Designing a minibinder for a DUF5915 domain

How does a small protein hold on to the edge of a β-sheet? Exposed backbone groups offer hydrogen bonds, but water offers them too, so side chains must also fit a surface that mixes polar, charged and nonpolar groups. Our target is a DUF5915 domain-containing protein from Actinomycetes. All structures and binding effects here are computed estimates, and only experiments could confirm them.

Target: MASEAGATLALDLDLTPELRRAGLARDAIRLIQETRKNSGLEATDRIRLRYQPHREEAARALVEHRTLVADEVLATDCAEGTPTWPDAESFTDEPLGLTFGSAAHEVLAPGPERAPG

Starting binder, 74 residues: GSSSYVIYVEMPNPEEVVFEDGRARRIFKVLGVRQIRVKGRKVSLYIEREEEAERVRRALEEEGLEPEVEVIPQ

Here is the predicted structure of the unmutated complex.
């Protein structure tokens, strides 16, 4: 009858709210990384970041995963809010329900130009 | 879901569009804008469909702005 093996096998990853929110956090990371590239940043450049969720699920995702997001995008100053930096670049993605603004943080890690030869 | 059109336009204070006044962001959303980028006074509006891009372009012109439309290569 209708209890198909596929239906009973389905521990459906898309059904758990926690997995959806983790996915939203990963989507946010991807979009921030794209913005870094579009702004001409090098992979190791650090940024300052402000974000503004427009949907409750996105807000919950960023509350739960803020440290992961900040670490993955190299944000040394990461908080909800509006950027006050005159050189900020911002990005809104309506499907995700998120706006963020970022600016390069010119404090670099010591010694990248002295790679061992 | 990828965008096929970008509209570039300059505004005096575009942060109000993106962060401070959600009403302007929501108007763009209703018109079909899926993504917005802002750097300085430069705004880029990403849109999937030609009809929607034309509506956005006209709305910006009615506000006295000078939008430029670009087709994004697929």
């Amino acid at each position: 009858m209708a209890s198909e093996a596929g239906a009973t096998l389905a521990l459906d990853l898309d059904l758990t709210p926690e997995l959806r929110r983790a996915g939203l956090a990963r989507d946010a990371i991807r979009l921030i990384q794209e913005t870094r590239k579009n702004s001409g940043l090098e992979a190791t450049d650090r940024i300052r970041l402000r974000y503004q969720p427009h949907r409750e699920e996105a807000a919950r995702a960023l509350v739960e995963h803020r440290t992961l997001v900040a670490d993955e995008v190299l944000a040394t100053d990461c908080a909800e809010g509006t950027p006050t930096w005159p050189d900020a670049e911002s990005f809104t993605d309506e499907p995700l329900g998120l706006t963020f603004g970022s600016a390069a943080h010119e404090v670099l890690a010591p010694g990248p130009e002295r790679a061992p030869g | 879901g990828s965008s096929s059109y970008v509209i570039y336009v300059e505004m005096p204070n575009p942060e109000e569009v993106v962060f401070e006044d959600g009403r302007a962001r929501r108007i763009f959303k209703v018109l079909g804008v899926r993504q917005i980028r802002v750097k300085g006074r430069k705004v880029s509006l990403y849109i999937e469909r030609e009809e929607e891009a034309e509506r956005v372009r006209r709305a910006l012109e009615e506000e006295g702005l000078e939008p430029e439309v670009e087709v994004i290569p697929q």

The binder pairs its second strand with the target's backbone at Ser90, Thr92 and Glu94, with two helices alongside. Edits are always to the binder, and each mutant is made from the best design so far, the baseline.

1. Glu20 in the first helix grazes target Thr82, and Lys29 in the second rests on target Glu94. With Glu20Ser/Lys29Leu, is predicted binding tightened or loosened? Greatly loosened, by the look of it. Ser20 makes a backbone hydrogen bond to target Gln52, and Leu29 still meets Glu94. Losing a positive charge beside that acid may hurt, though neither edit is tested alone.

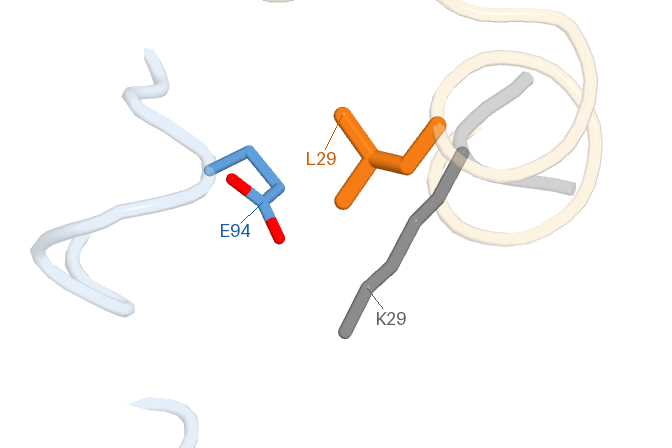
Lys29Leu beside target Glu94, with the old side chain gray, the new one orange and target residues blue. These views use one predicted model apiece and draw its polar contacts as dashes; the description keeps to bonds found in a majority of the models.

2. Phe19 in the first helix lies against target Gln52, Thr82, Pro83, Ser90, Thr99, Phe100 and Gly101, while Arg34 pairs backbones with target Glu94. Does computed binding rise after Phe19Glu/Arg34Val? No, it falls steeply. No reliable binding arrangement emerges. Putting a charge where a ring was nestled is plausibly costly, but Val34 may share the blame.

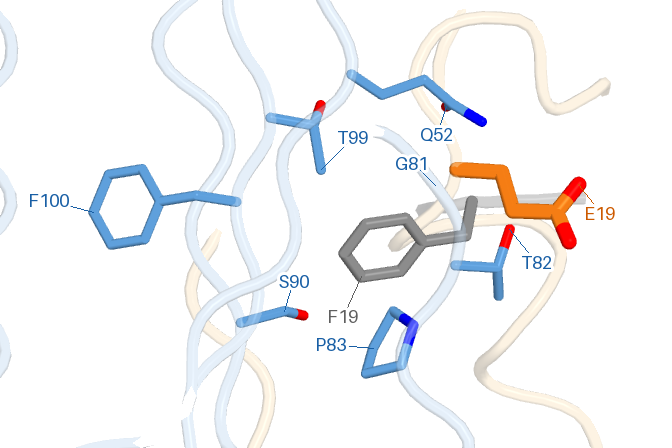
Phe19Glu overlaid on the baseline pose, near target Gln52, Pro83 and Phe100.

3. Gly22, in the second helix, has no lasting target contact. Is Gly22Leu predicted to be better, worse or the same? Much worse. Leu22 only brushes target His54, while binder Arg25 loses its salt bridge to target Glu94 and binder Arg37 its hydrogen bond to target Thr35. The added bulk may shift the fit.

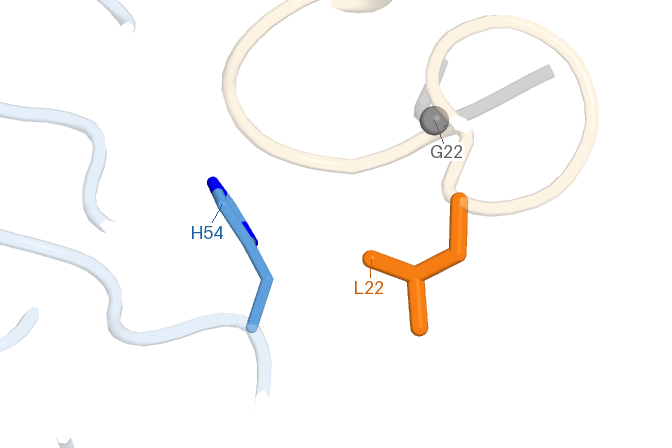
Gly22Leu beside target His54.

4. Arg25, on the same helix, lies against target His54 and Thr92 and forms a salt bridge with target Glu94. Is predicted binding gained or reduced with Arg25Leu? Sharply reduced. The binder's placement becomes uncertain, suggesting that this polar patch suits arginine's reach and hydrogen-bonding tip.

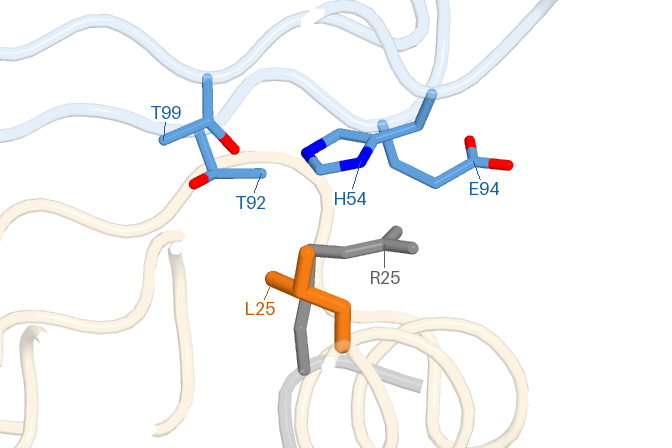
Arg25Leu with target His54, Thr92, Glu94 and Thr99.

5. Take the ring by target Pro83 and the arginine by target Glu94 together. Does the modelled binder hold better with Phe19Glu/Arg25Lys? No, far worse. Again there is no trustworthy pose. Lysine keeps the charge, but we cannot judge it while the ring is also missing.

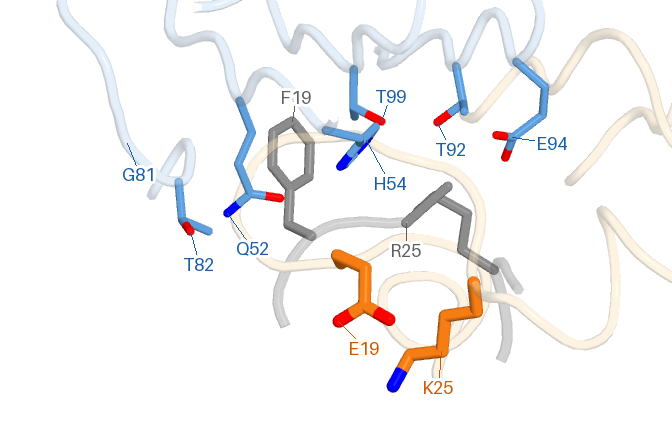
Phe19Glu/Arg25Lys overlaid on the baseline pose, near target Gln52, His54 and Glu94.

6. Lys29 rests on target Glu94, and Lys39, in the pairing strand, on target Glu89. Would you expect a stronger or weaker binder from Lys29Tyr/Lys39Arg? Much weaker, in the prediction. Tyr29 keeps its contact, but Arg39 scarcely reaches Glu89, and binder Arg37 loses its bond to target Thr35. Either lysine's fit to its neighboring acid could matter.

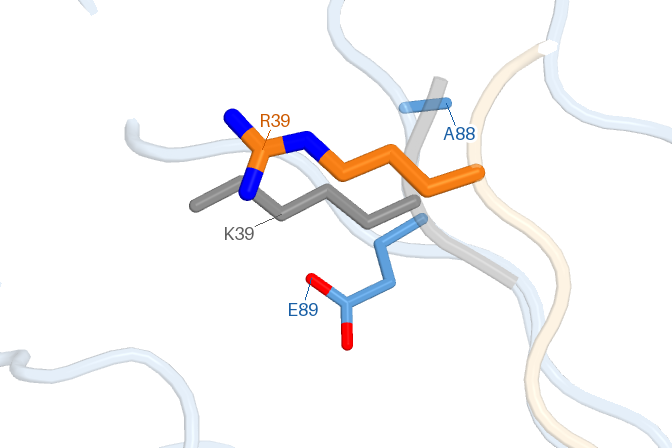
Lys39Arg near target Ala88 and Glu89.

7. Neither Glu15, in the first helix, nor Gly22 touches the target consistently. Does Glu15Gln/Gly22Leu tighten or loosen modelled binding? It tightens it, and both edits enter the baseline. Gln15 hydrogen-bonds to target Ser90 and the backbone of target Ala88, while Leu22 makes no steady contact. Since Gly22Leu alone fared badly, the credit points to glutamine, whose amide can donate hydrogen bonds as glutamate cannot. The Arg25 salt bridge and Arg37 bond lost in mutant 3 are lost here too, so they hardly explain that setback.

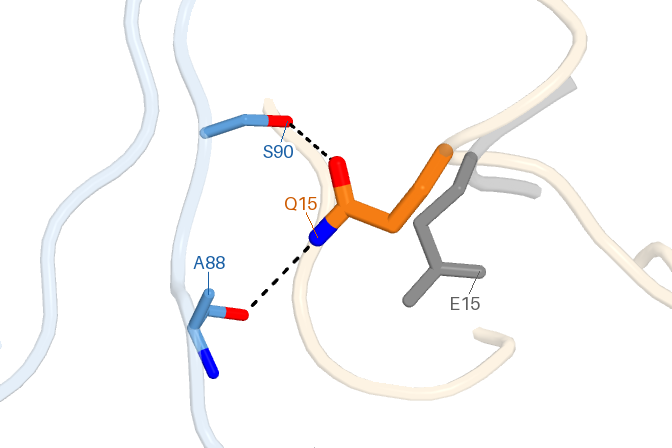
Glu15Gln with target Ala88 and Ser90.

8. In the pairing strand, Arg37 now touches target Asn38 and Phe91 and forms a salt bridge with target Glu89; Lys39 skims target Ala88 and Glu89. Does predicted binding rise after Arg37Met/Lys39Ala? No, it drops a long way. The complex cannot be placed with confidence, perhaps because both positive charges near Glu89 are gone.

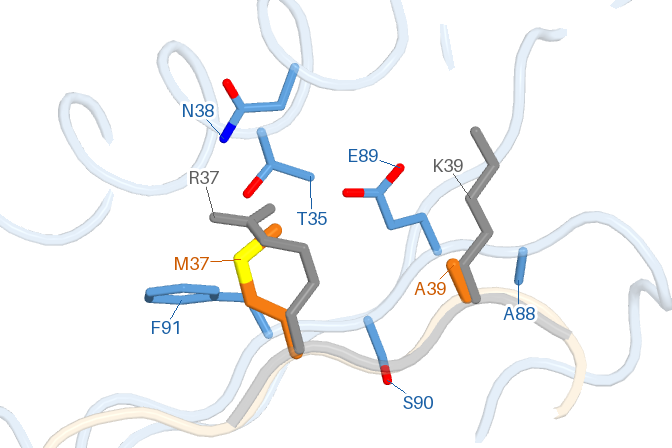
Arg37Met/Lys39Ala overlaid on the baseline pose, near target Asn38, Glu89 and Phe91.

9. Phe19 still fills its patch around target Pro83, and Ile36 both pairs with and leans on target Thr92. Is Phe19Glu/Ile36Val computed to be better, worse or the same? Far worse. Glu19 only grazes target Gln52 and Thr82, Val36 keeps just the backbone bond, and binder Arg25 leaves target His54 and sits near the like charge of target Arg55. Lost packing is a likely cause.

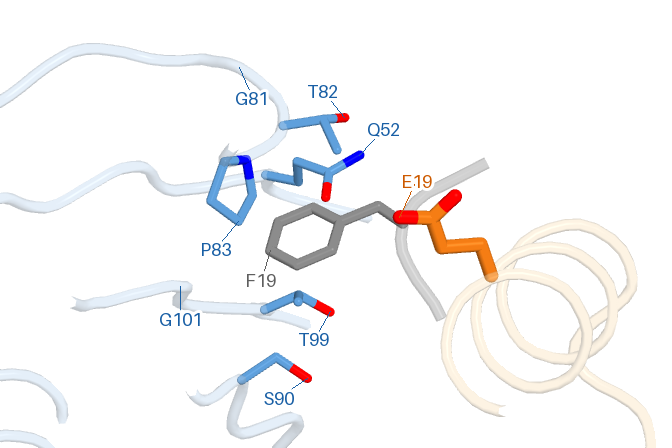
Phe19Glu among target Gln52, Thr82, Pro83 and Thr99.

10. Val38 pairs its backbone with target Ser90. Is computed binding gained or reduced with Val38Thr? Reduced. Thr38 adds hydrogen bonds to the side chain and backbone of Ser90, but binder Gln15 loses its own bond to that serine. The hydroxyl may simply compete for a partner already served, while paying to shed water.

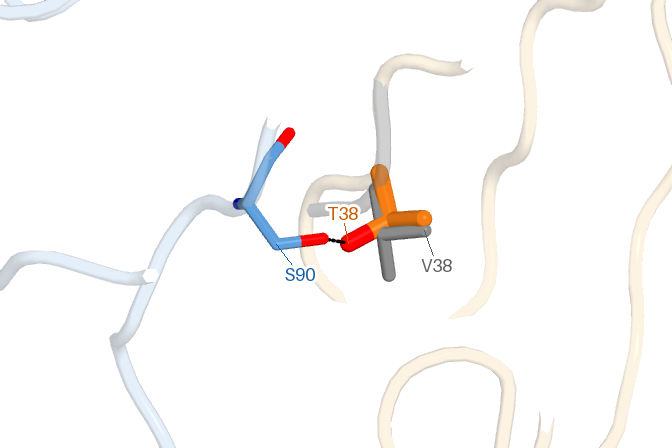
Val38Thr beside target Ser90.

11. Return to Phe19, which spans target Gln52, Pro83, Phe100 and their neighbors. Is the target predicted to be bound better with Phe19Ile? No, much worse. No dependable pose remains. This single edit suggests that being nonpolar is not enough, and that the patch needs the ring's size or flatness.

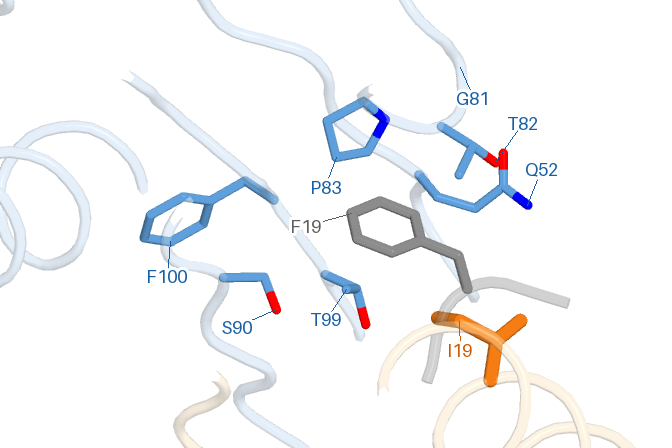
Phe19Ile overlaid on the baseline pose, near target Gln52, Pro83 and Phe100.

12. Next door, Val18 sits against target Thr99. Would Val18Ala give a stronger or weaker binder in the model? Weaker. Ala18 makes a backbone hydrogen bond to Thr99, which apparently does not repay the loss of valine's packing.

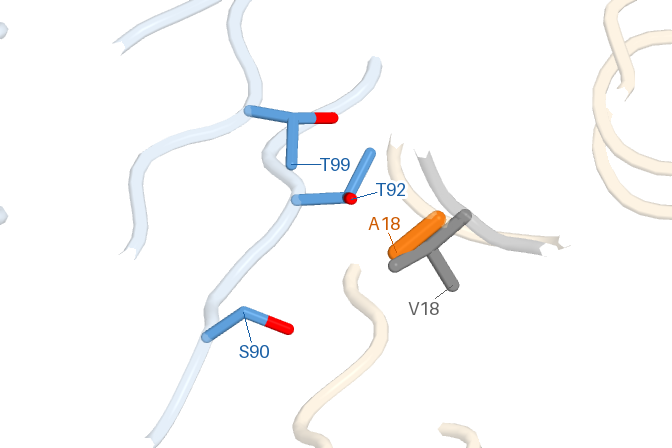
Val18Ala near target Ser90, Thr92 and Thr99.

13. Glu20 brushes target Thr82, and Ile36 lies on target Thr92. With Glu20Asp/Ile36Val, does predicted binding tighten or loosen? It loosens greatly. Val36 retains both kinds of contact, while Asp20 drifts toward target His54. Binder Asp21 and Ala24 engage that histidine as Arg25 leaves it, and binder Lys29 leaves target Glu94. The helices seem to settle differently, though either shortened side chain could be responsible.

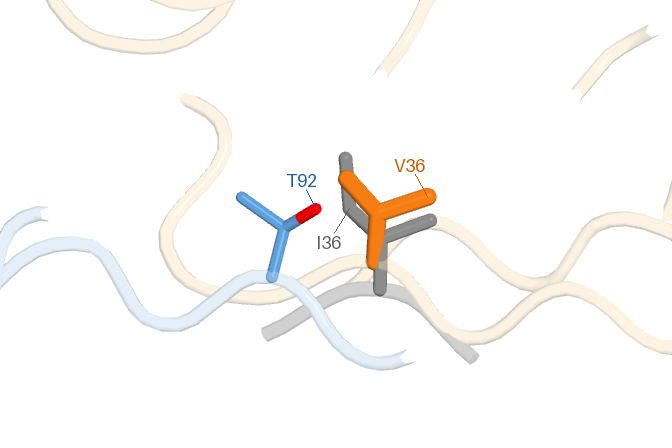
Ile36Val beside target Thr92.

14. Gln15 bonds to target Ala88 and Ser90, and Arg25 now packs against and hydrogen-bonds to target His54. Does modelled binding rise after Gln15Pro/Arg25Tyr? No, it falls heavily. Pro15 has no stable contact; Tyr25 touches His54 but bonds instead to the backbone of target Glu94. Losing the amide, the arginine or both could account for it.

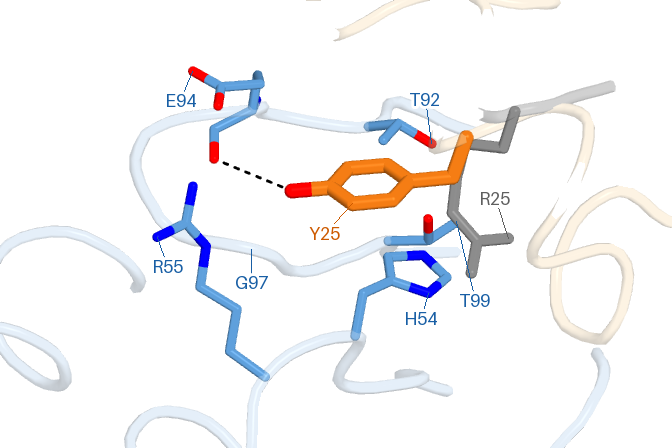
Arg25Tyr near target His54, Thr92 and Glu94.

15. Glu20 still skims target Thr82, and Lys29 meets target Glu94. Is Glu20Ala/Lys29Phe expected to bind better, worse or the same? Worse. Ala20 loses contact, while Phe29 covers target Thr92 as well as Glu94, and binder Arg37 regains its bond to target Thr35. The extra packing may not offset the charges removed.

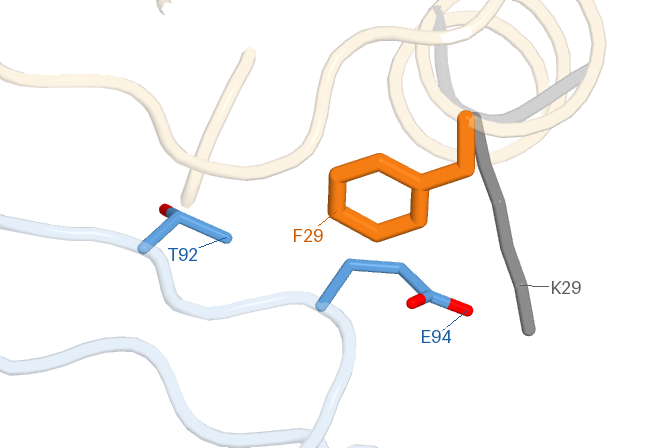
Lys29Phe with target Thr92 and Glu94.

16. Gly40, in the loop after the pairing strand, just reaches target Ala88. Is predicted binding gained or reduced with Gly40Lys? Gained, and the edit joins the baseline. Lys40 has no steady target contact, but the salt bridge to target Glu89 passes from binder Arg37 to Lys39. The Lys39 bridge also appears in the poorer mutants 10 and 12, so contacts do not explain the gain. A less flexible loop or extra positive charge might.

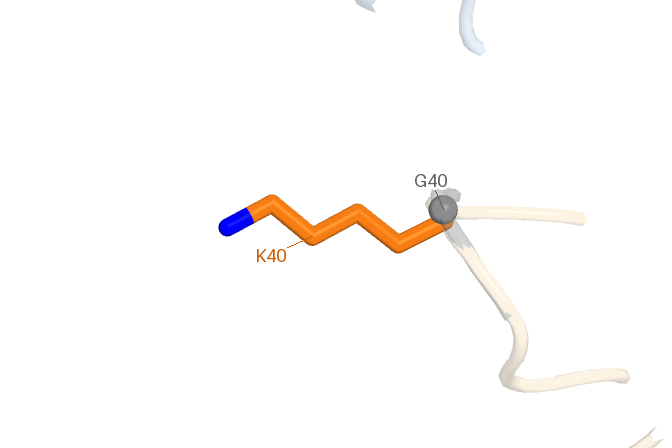
Gly40Lys, with no target residue close enough to draw.

17. Glu20 now hydrogen-bonds to target Thr82, and Lys29 remains on target Glu94. Does the binder do better in the prediction with Glu20Trp/Lys29Glu? No, far worse. No convincing complex forms. Glu29 would face a like charge and Trp20 would replace a hydrogen-bonding carboxylate with bulk, so either may be at fault.

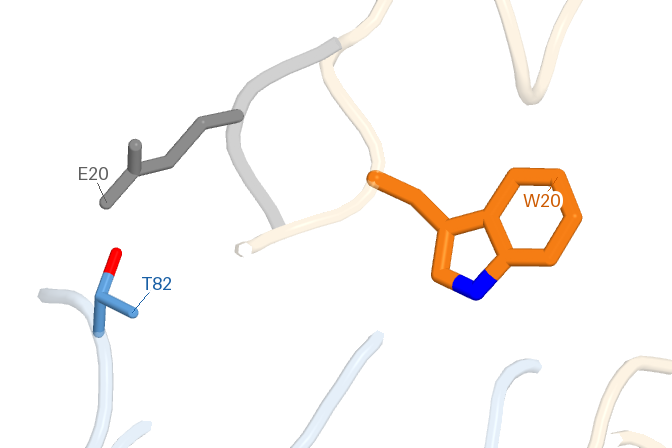
Glu20Trp overlaid on the baseline pose, beside target Thr82.

The best design is therefore mutant 16, carrying Glu15Gln/Gly22Leu/Gly40Lys. It is predicted to bind far better than the start, with a confidently modelled interface.

Final binder: GSSSYVIYVEMPNPQEVVFEDLRARRIFKVLGVRQIRVKKRKVSLYIEREEEAERVRRALEEEGLEPEVEVIPQ

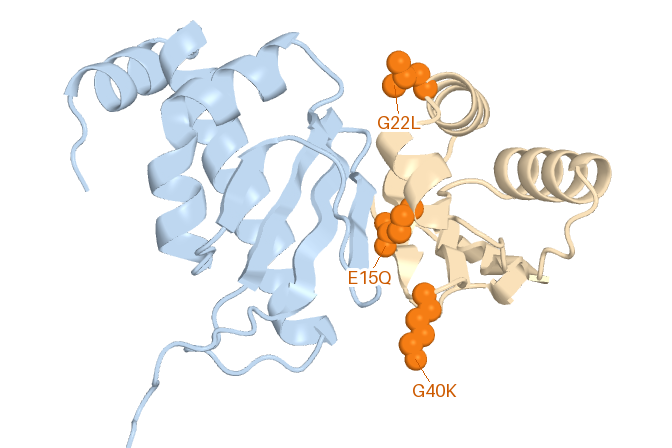
The final complex, with the target pale blue, the binder pale orange and the changed side chains as orange spheres.

So what does this target want? The predictions favor a binder strand that pairs, through positions 34, 36 and 38, with target Glu94, Thr92 and Ser90, while binder Gln35 engages target Phe91 and Asp93. Beside it they favor phenylalanine at 19 against the patch around target Pro83, valine at 18 on target Thr99, glutamine at 15 for target Ala88 and Ser90, and arginine at 25 by target His54. Lysine at 40 helps, seemingly indirectly, whereas leucine at 22 has no demonstrated benefit.

Less certainly, because these edits came in pairs, they favor keeping Glu20, Ile36, Lys29 near target Glu94, and positive charges at 37 and 39 near target Glu89. They argue against replacing the ring at 19, trimming 18, putting leucine at 25 or adding a hydroxyl at 38, where extra hydrogen bonds come with weaker predicted binding.